Side-chain requirements of a minibinder for the ferric uptake regulation protein

The starting design is a 69-residue minibinder that lays its first helix, a loop and its fourth strand against the ferric uptake regulation protein of Sphaerotilus hippei. All structures and changes in binding described here are computational predictions, and none has been confirmed by measurement.

Target sequence: MINNEREQIAFANLSWRPCDIANEINYHLLMLDVDQRLRDHGLKVTAPRVSVLDVLRQATGHLNADEVHARLGMAGLEIGRATVYRVLAQLEQVGLVQRSVLEAGRSVFEISRGPRHDHLVCTRCARVIDFSDAEIEARRIEAAGSKGFVVVDHRLVLLGHCAACRAVTGSV

Starting design: NEEEDEELSEEDLEEIYEDIVLMFRFAHGSEGDLEITRLSKHRYRVRNGHGNWYLVTVDGDDISSERIQ

Co-folded model of the target and the binder:
């Protein structure tokens, strides 16, 4: 225990895990350096590029292109849909944004934060939930190896019904 | 009779076609194999790789599509 009363109170009142703190700090640091991130990846700093990155940083999940456009409009920015598509493509090309193609070819976007996650998609409400499981990763690699493949990339999308939708319509 | 300066340069048309391709990639899940026919300065008919037909309207950086037969 720390002898300082304020430090003891802070430790006693913390309800989060160390990984939650680290994730919050990493996200905050990404938000602080948008202009420099653009320059480091060879892009000029422009209002549309900064604004799209800001929208994606503030999102708690994945956004499709129309959702990005709508949030820009809600912020009072008059940026057309074609400009949004171009900016998203540019940001994806340089690795600042990750595009995931989900069921039916639907594209969603997020700030690049490292290795890809797998996705759960609710077919009733379209909610997208990230997941990662080391046992599933190991089993996929093992199965491919038993067929003579070396895995170089993977995309896994599981389709189903989320807890909220199951509560409304039953568990089918 | 003088027409308005509505004609598009080759660079403008290339940009519009690229914008249409991006829209179909990101919003419709369609890549490649687009058949794009220009109907007017602002209107384009597009057939995607699944055989679906769309009317696309382009006005500056505003772009939208409507499914048609």
């Amino acid at each position: 225990m720390i002898n300082n009363e304020r430090e003891q109170i802070a430790f006693a009142n913390l309800s989060w895990r160390p990984c939650d703190i680290a994730n919050e700090i990493n996200y905050h640091l990404l938000m602080l350096d948008v202009d420099q991130r653009l320059r480091d990846h060879g892009l000029k700093v422009t209002a549309p590029r900064v604004s799209v990155l800001d929208v994606l940083r503030q999102a708690t999940g994945h956004l499709n292109a129309d959702e990005v456009h709508a949030r820009l409009g809600m912020a009072g920015l008059e940026i057309g849909r074609a400009t949004v598509y171009r900016v998203l493509a540019q940001l994806e090309q340089v690795g600042l944004v990750q595009r995931s193609v989900l069921e039916a070819g639907r594209s969603v976007f997020e700030i690049s934060r490292g290795p890809r996650h797998d996705h759960l998609v609710c077919t009733r409400c379209a909610r997208v939930i990230d997941f990662s499981d080391a046992e599933i990763e190991a089993r996929r690699i093992e199965a491919a190896g038993s067929k003579g493949f070396v895995v170089v990339d993977h995309r896994l999308v599981l389709l189903g019904h989320c807890a909220a939708c199951r509560a409304v319509t039953g568990s089918v | 009779n003088e027409e308005e300066d509505e004609e598009l340069s080759e660079e403008d048309l290339e940009e519009i076609y690229e914008d249409i391709v991006l829209m179909f990639r990101f919003a419709h899940g369609s890549e490649g194999d687009l058949e794009i026919t220009r109907l007017s300065k602002h209107r384009y008919r597009v057939r995607n790789g699944h055989g679906n037909w769309y009317l696309v309207t382009v006005d500056g950086d505003d772009i939208s599509s409507e499914r048609i037969q």

The site centres on the target helix bearing Ala82, Tyr85, Arg86 and Ala89, with Arg99, Ser107 and Phe109 on neighbouring strands. Along the binder's first helix, Glu15 and Asp19 pair with target Arg86, Leu22, Met23 and Phe26 meet Tyr85, and Arg25 lies against Arg99. Binder Glu31 also reaches Arg99, while Asp61 and Ile63 sit near the start of the target helix. Mutations always refer to the binder, and each variant is compared with the parent sequence, the best design up to that point.

1. The first variant is p.Glu15Arg/p.Leu22Phe/p.Arg25Glu/p.Phe26Leu. In the parent sequence, Glu15 forms a salt bridge with target Arg86, Leu22 and Phe26 share Tyr85 and Ala89, and Arg25 touches Arg99. With these mutations, predicted affinity falls sharply. No reliable binding arrangement emerges. Placing an arginine opposite Arg86 and reshaping the hydrophobic face could both contribute.

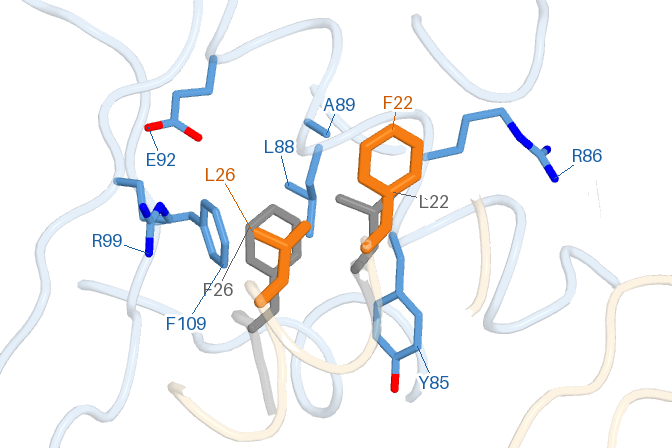
Binder mutations p.Phe26Leu/p.Leu22Phe near target Tyr85, Arg86 and Ala89, with old side chains in gray, new ones in orange and target residues in blue. Dashes in these pictures mark polar contacts in a single prediction; a bond that most other predictions lack is treated as absent in the text.

2. In p.Arg25Leu/p.Phe26Asp/p.Asp61Ser/p.Ile63Thr, positions 25 and 26 change alongside Asp61, which hydrogen-bonds to target Thr83 and the backbone from Gly80 to Ala82, and Ile63, which rests on Arg81, Ala82 and Tyr85. The binder is expected to bind much less readily. Its placement becomes uncertain, perhaps because both ends of the interface are disturbed at once.

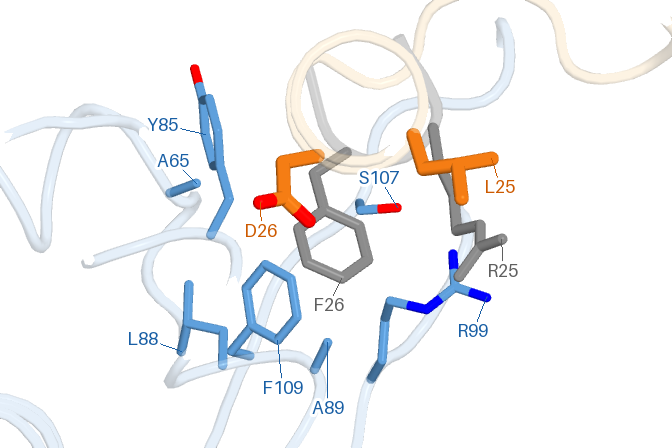
Mutations p.Phe26Asp/p.Arg25Leu, overlaid on the parent pose, near target Tyr85, Arg99 and Phe109.

3. Variant p.Leu22Phe/p.Arg25Leu/p.Phe26Asp/p.Ile63Met alters Arg25, beside target Arg99, and three hydrophobic residues that touch Tyr85. The computed outcome for engagement is a large loss. The model cannot settle on a bound position. Aspartate at 26 is a plausible cause, since burying a charge against aromatic rings is costly, but it is not tested alone.

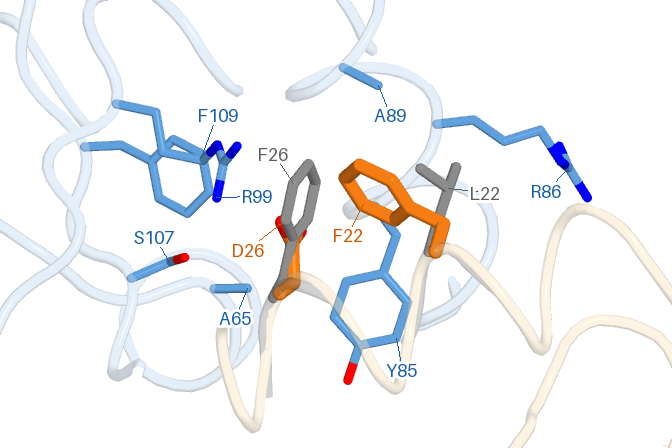
Mutations p.Phe26Asp/p.Leu22Phe, overlaid on the parent pose, near target Tyr85, Ala89 and Phe109.

4. The mutations p.Glu15Ala/p.Asp19Asn/p.Phe26Ala/p.Gly29Leu replace both acidic partners of target Arg86, the ring lying between Tyr85 and Phe109, and a loop glycine that brushes Ala104 and Gly105. Modelled affinity drops steeply. No dependable complex is obtained, plausibly because charge pairing and hydrophobic bulk disappear together.

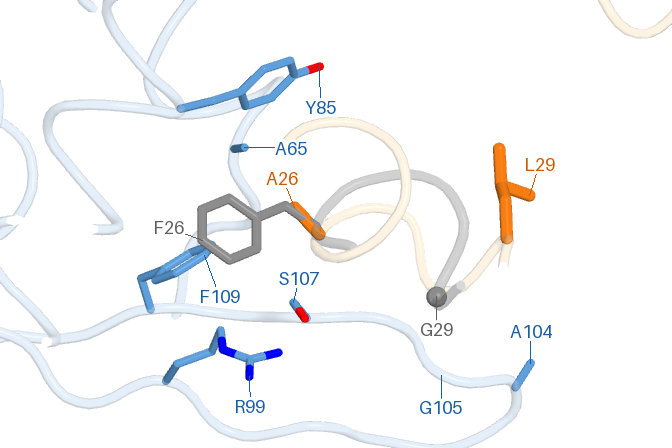
Mutations p.Phe26Ala/p.Gly29Leu, overlaid on the parent pose, near target Tyr85, Gly105 and Phe109.

5. Next, p.Asp19Tyr/p.Leu22Val/p.Met23Leu/p.Phe26Asp changes Asp19, which contacts target Ala82 and Arg86, and the three helix residues gathered around Tyr85. The binder is predicted to associate far less readily. Its orientation is unresolved, so the blame cannot be divided, although a smaller residue at 22 and a charged one at 26 would probably cover Tyr85 poorly.

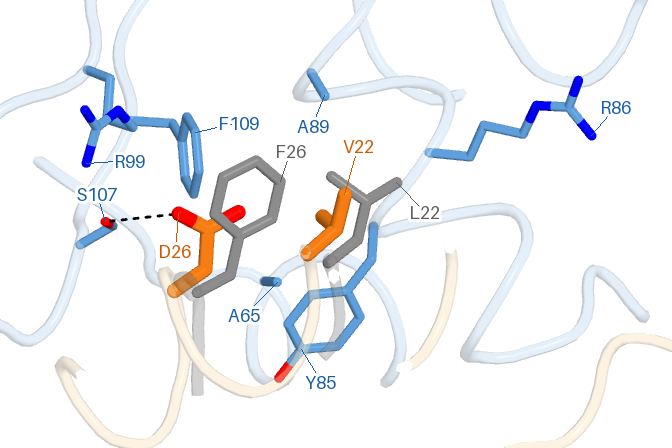
Mutations p.Phe26Asp/p.Leu22Val near target Tyr85, Arg86 and Phe109.

6. The single mutation p.Phe26Lys replaces the ring that contacts target Tyr85, Ala89, Arg99 and Phe109. The predicted result is a large loss of engagement. No credible docking remains, and here position 26 alone is responsible. Lysine lacks a broad, flat surface and would bring positive charge close to Arg99, either of which could explain the effect.

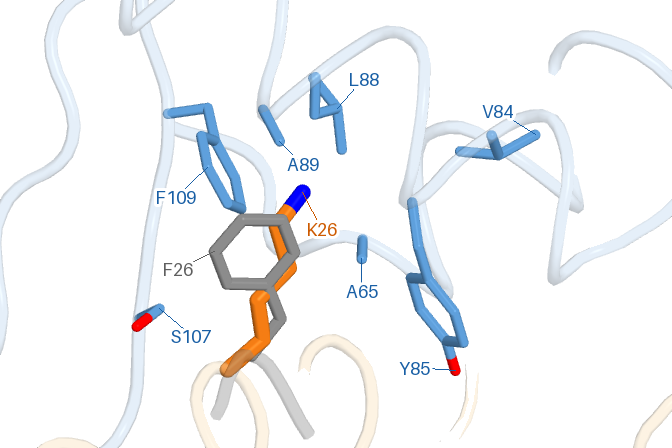
Mutation p.Phe26Lys, overlaid on the parent pose, near target Tyr85, Leu88 and Phe109.

7. Through p.Glu15Leu/p.Met23Lys/p.Phe26Asn/p.Asp62Pro, the binder changes at a partner of target Arg86, two neighbours of Tyr85 and a strand residue that grazes Gly80. Its computed affinity falls a long way. The binding mode is undetermined. Polar groups around Tyr85 may be unfavourable, and proline could distort the strand next to Asp61.

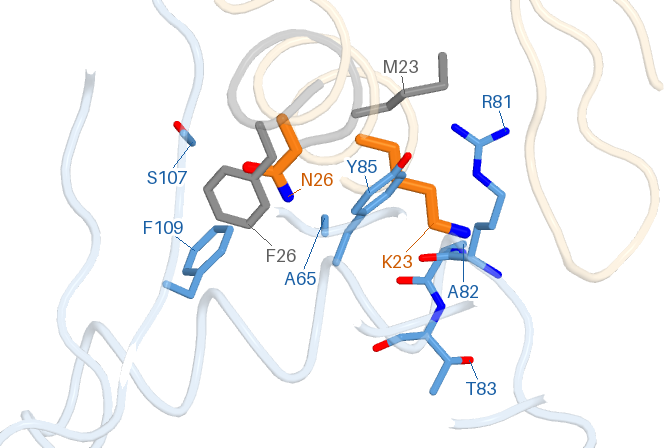
Mutations p.Phe26Asn/p.Met23Lys, overlaid on the parent pose, near target Ala82, Tyr85 and Phe109.

8. Variant p.Phe26Gln puts a neutral amide in place of the ring that spans target Tyr85, Ala89, Arg99 and Phe109. The binder is modelled as binding much less readily. Gln26 still touches Tyr85 and Phe109 and hydrogen-bonds to the Tyr85 backbone, but no longer reaches Ala89 or Arg99. Target Arg86 also loses its salt bridge with binder Glu15 and gains one with Asp61. The new polar contacts apparently cannot replace the ring's close fit.

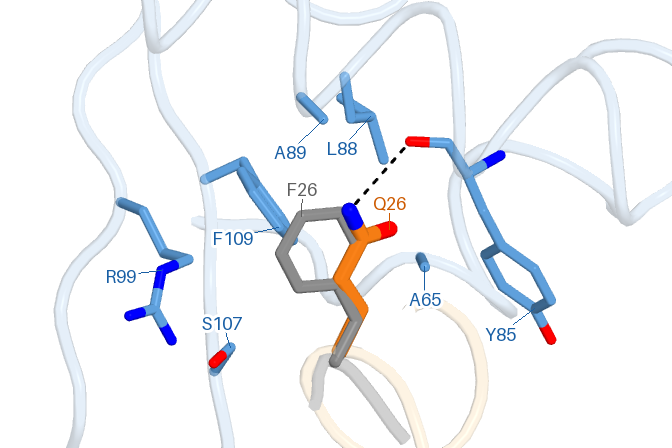
Mutation p.Phe26Gln near target Tyr85, Ala89 and Phe109.

9. In p.Glu15Arg/p.Asp19Asn/p.Leu22Val/p.Phe26His, the mutated residues are the acids facing target Arg86 and the hydrophobic pair on Tyr85 and Ala89. The expected outcome is a severe loss of engagement. No trustworthy pose is found. Histidine retains a ring, but a smaller, more polar one, and its effect cannot be separated from the loss of the acids or the shortening at 22.

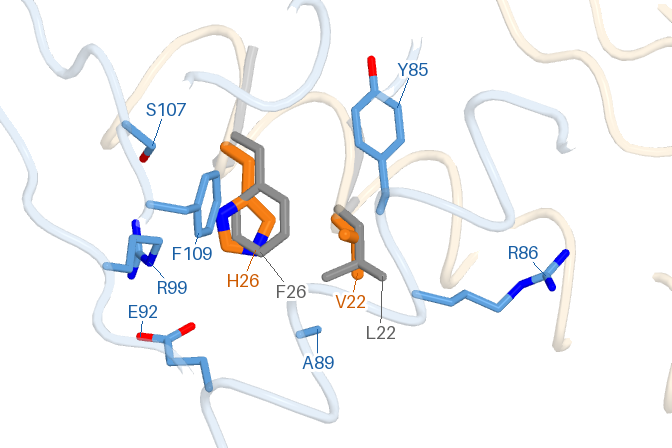
Mutations p.Phe26His/p.Leu22Val, overlaid on the parent pose, near target Tyr85, Arg86 and Ala89.

10. The combination p.Glu15Gly/p.Asp19Val/p.Leu22Phe/p.Phe26Leu alters the same contacts with target Arg86, Tyr85 and Ala89, this time swapping the leucine and phenylalanine. Predicted affinity declines greatly. The binder again has no well-defined position. Keeping positions 22 and 26 hydrophobic is insufficient in this setting, where the salt bridges are gone and glycine and valine may weaken the helix.

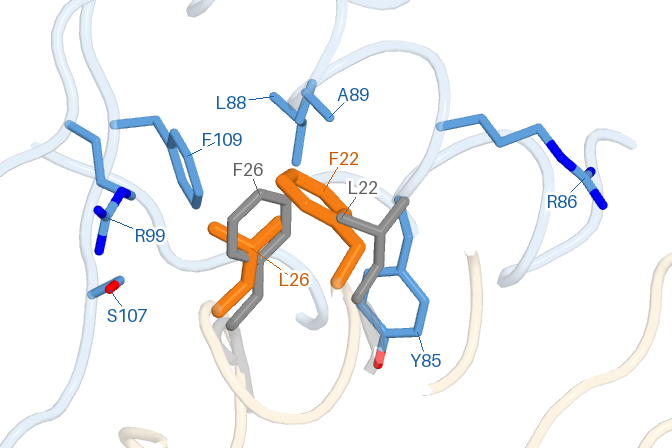
Mutations p.Phe26Leu/p.Leu22Phe near target Tyr85, Leu88 and Ala89.

11. Mutation p.Ala27His enlarges a helix residue that only skims target Tyr85. The binder is now predicted to bind more readily, and this variant becomes the parent sequence. His27 hydrogen-bonds to Tyr85, binder Phe26 gains contact with Ser107, and binder Gly29 forms a backbone hydrogen bond with Gly105, although the Glu31 salt bridge to Arg99 is lost. Histidine probably helps by reaching a polar group that alanine cannot, while leaving the hydrophobic contacts in place.

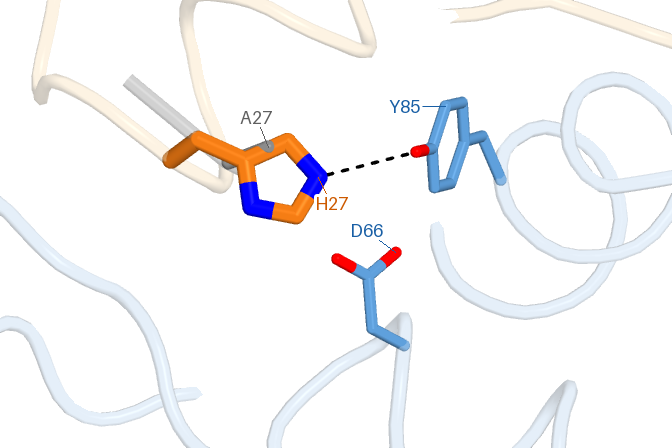
Mutation p.Ala27His near target Asp66 and Tyr85.

12. Variant p.Asp19Phe/p.Arg25Glu/p.Phe26Ile/p.Asp61Asn changes the residues facing target Arg86, Arg99 and the start of the target helix, together with Phe26, which in this parent also touches Leu88 and Ser107. The modelled outcome is a large loss. No convincing complex results. A branched isoleucine may fill the ring's space poorly, but the loss of the Asp19 salt bridge could matter too.

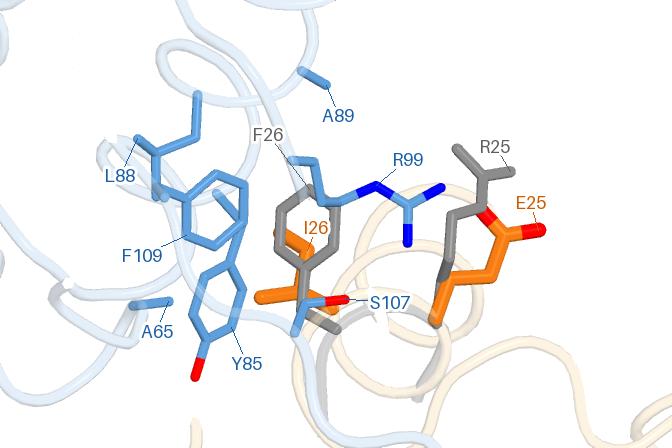
Mutations p.Phe26Ile/p.Arg25Glu, overlaid on the parent pose, near target Tyr85, Arg99 and Phe109.

13. The mutations p.Asp19Glu/p.Phe26Tyr/p.His28Thr/p.Gly29Pro affect a partner of target Arg86, a histidine lightly touching Ala104 and Gly105, and Phe26 and Gly29, whose backbones bond to Ser107 and Gly105 respectively. Computed affinity falls markedly. Glu19 keeps the salt bridge, and Tyr26 retains most of the ring contacts while hydrogen-bonding to the Ala89 backbone. However, Tyr26 leaves Ser107, Thr28 makes no lasting contact, and Pro29 merely rests against Gly105. Losing the backbone bonds may outweigh the new contacts, which include binder Glu15 against Arg86 and His27 against Asp66.

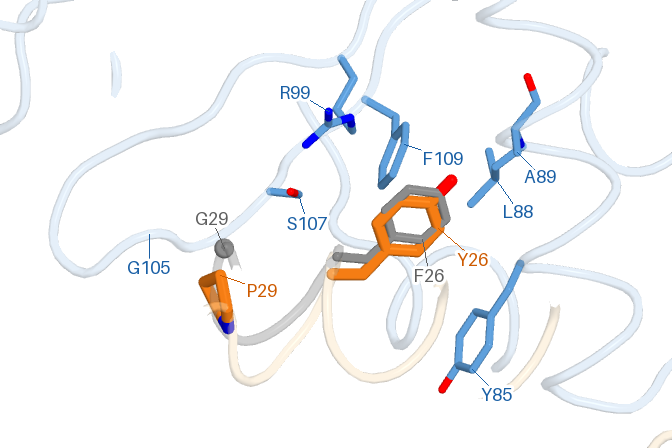
Mutations p.Phe26Tyr/p.Gly29Pro near target Tyr85, Ala89, Gly105 and Ser107.

14. Mutation p.Leu22His replaces the leucine seated against target Tyr85, Arg86 and Ala89. The binder is expected to bind far less readily. His22 keeps only the Ala89 contact, while binder Arg25 gains a salt bridge with target Glu92 but comes close to the like-charged Arg99. A flat, polar ring seems to fit this surface less well than leucine does.

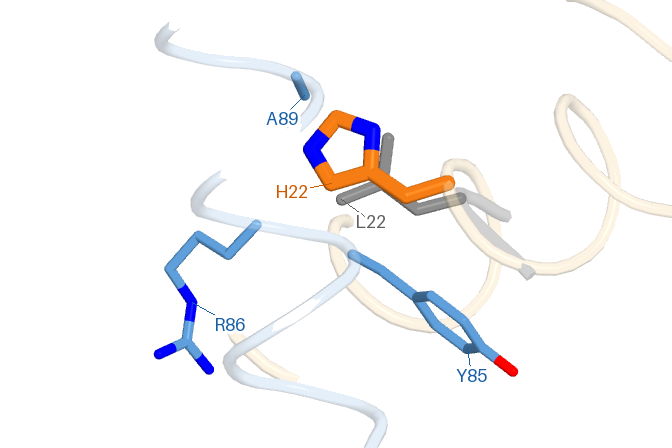
Mutation p.Leu22His near target Tyr85, Arg86 and Ala89.

15. Variant p.Glu15Gln/p.Arg25Leu/p.Trp53Val/p.Asp62Glu changes Glu15, paired with target Arg86; Arg25, against Arg99; Trp53, which has no persistent target contact; and Asp62, at the fringe of Gly80. The predicted outcome is an improvement, and all four mutations are carried forward. Gln15 lies against Arg86 without a salt bridge, Leu25 brushes Arg99, Gly105 and Ser107, Val53 makes no stable contact, and Glu62 grazes Gly80 and Arg81. Removing a positive charge beside Arg99 may help, but the contacts do not clearly explain the gain and no mutation is isolated. Leu25 also appears in variants 2 and 3, where Asp26 accompanies it.

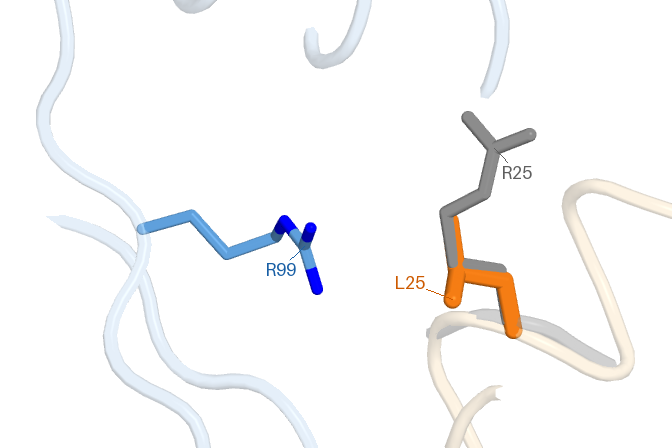
Mutation p.Arg25Leu near target Arg99.

The best design overall is variant 15, which carries p.Glu15Gln/p.Arg25Leu/p.Ala27His/p.Trp53Val/p.Asp62Glu. It is predicted to bind better than the starting design, and its interface is modelled with confidence.

Final sequence: NEEEDEELSEEDLEQIYEDIVLMFLFHHGSEGDLEITRLSKHRYRVRNGHGNVYLVTVDGDEISSERIQ

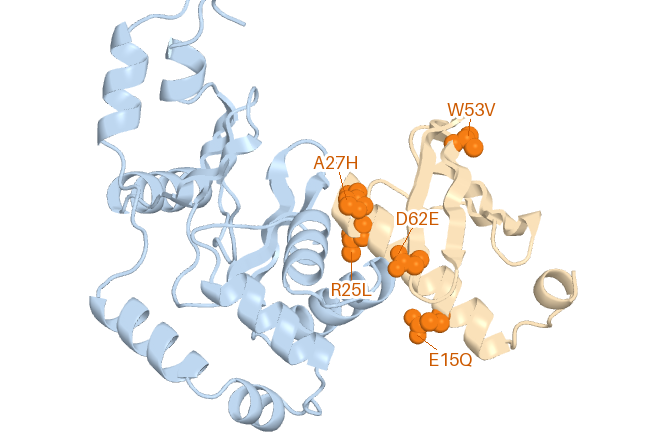
The final complex, with the target in pale blue, the binder in pale orange and side chains that differ from the start as orange spheres.

For this target, the predictions favour a hydrophobic face around Tyr85, bordered by polar contacts. Binder position 26 is best served by phenylalanine, which spans target Tyr85, Leu88, Ala89, Arg99, Ser107 and Phe109, and position 22 by leucine. Met23 and Ile63 complete the cover of Tyr85, and histidine at 27 adds a hydrogen bond to it. The favoured design also keeps Asp19 paired with target Arg86, Gly29 bonded to Gly105, and Asp61 at the start of the target helix, although these residues, like Met23 and Ile63, are never mutated alone. Positions 15 and 25 can be uncharged, at least as glutamine and leucine in the final combination. The clearest changes to avoid are polar or charged replacements at 22 and 26. Even nonpolar or aromatic substitutes there, tried only alongside other mutations, always come with a large predicted loss.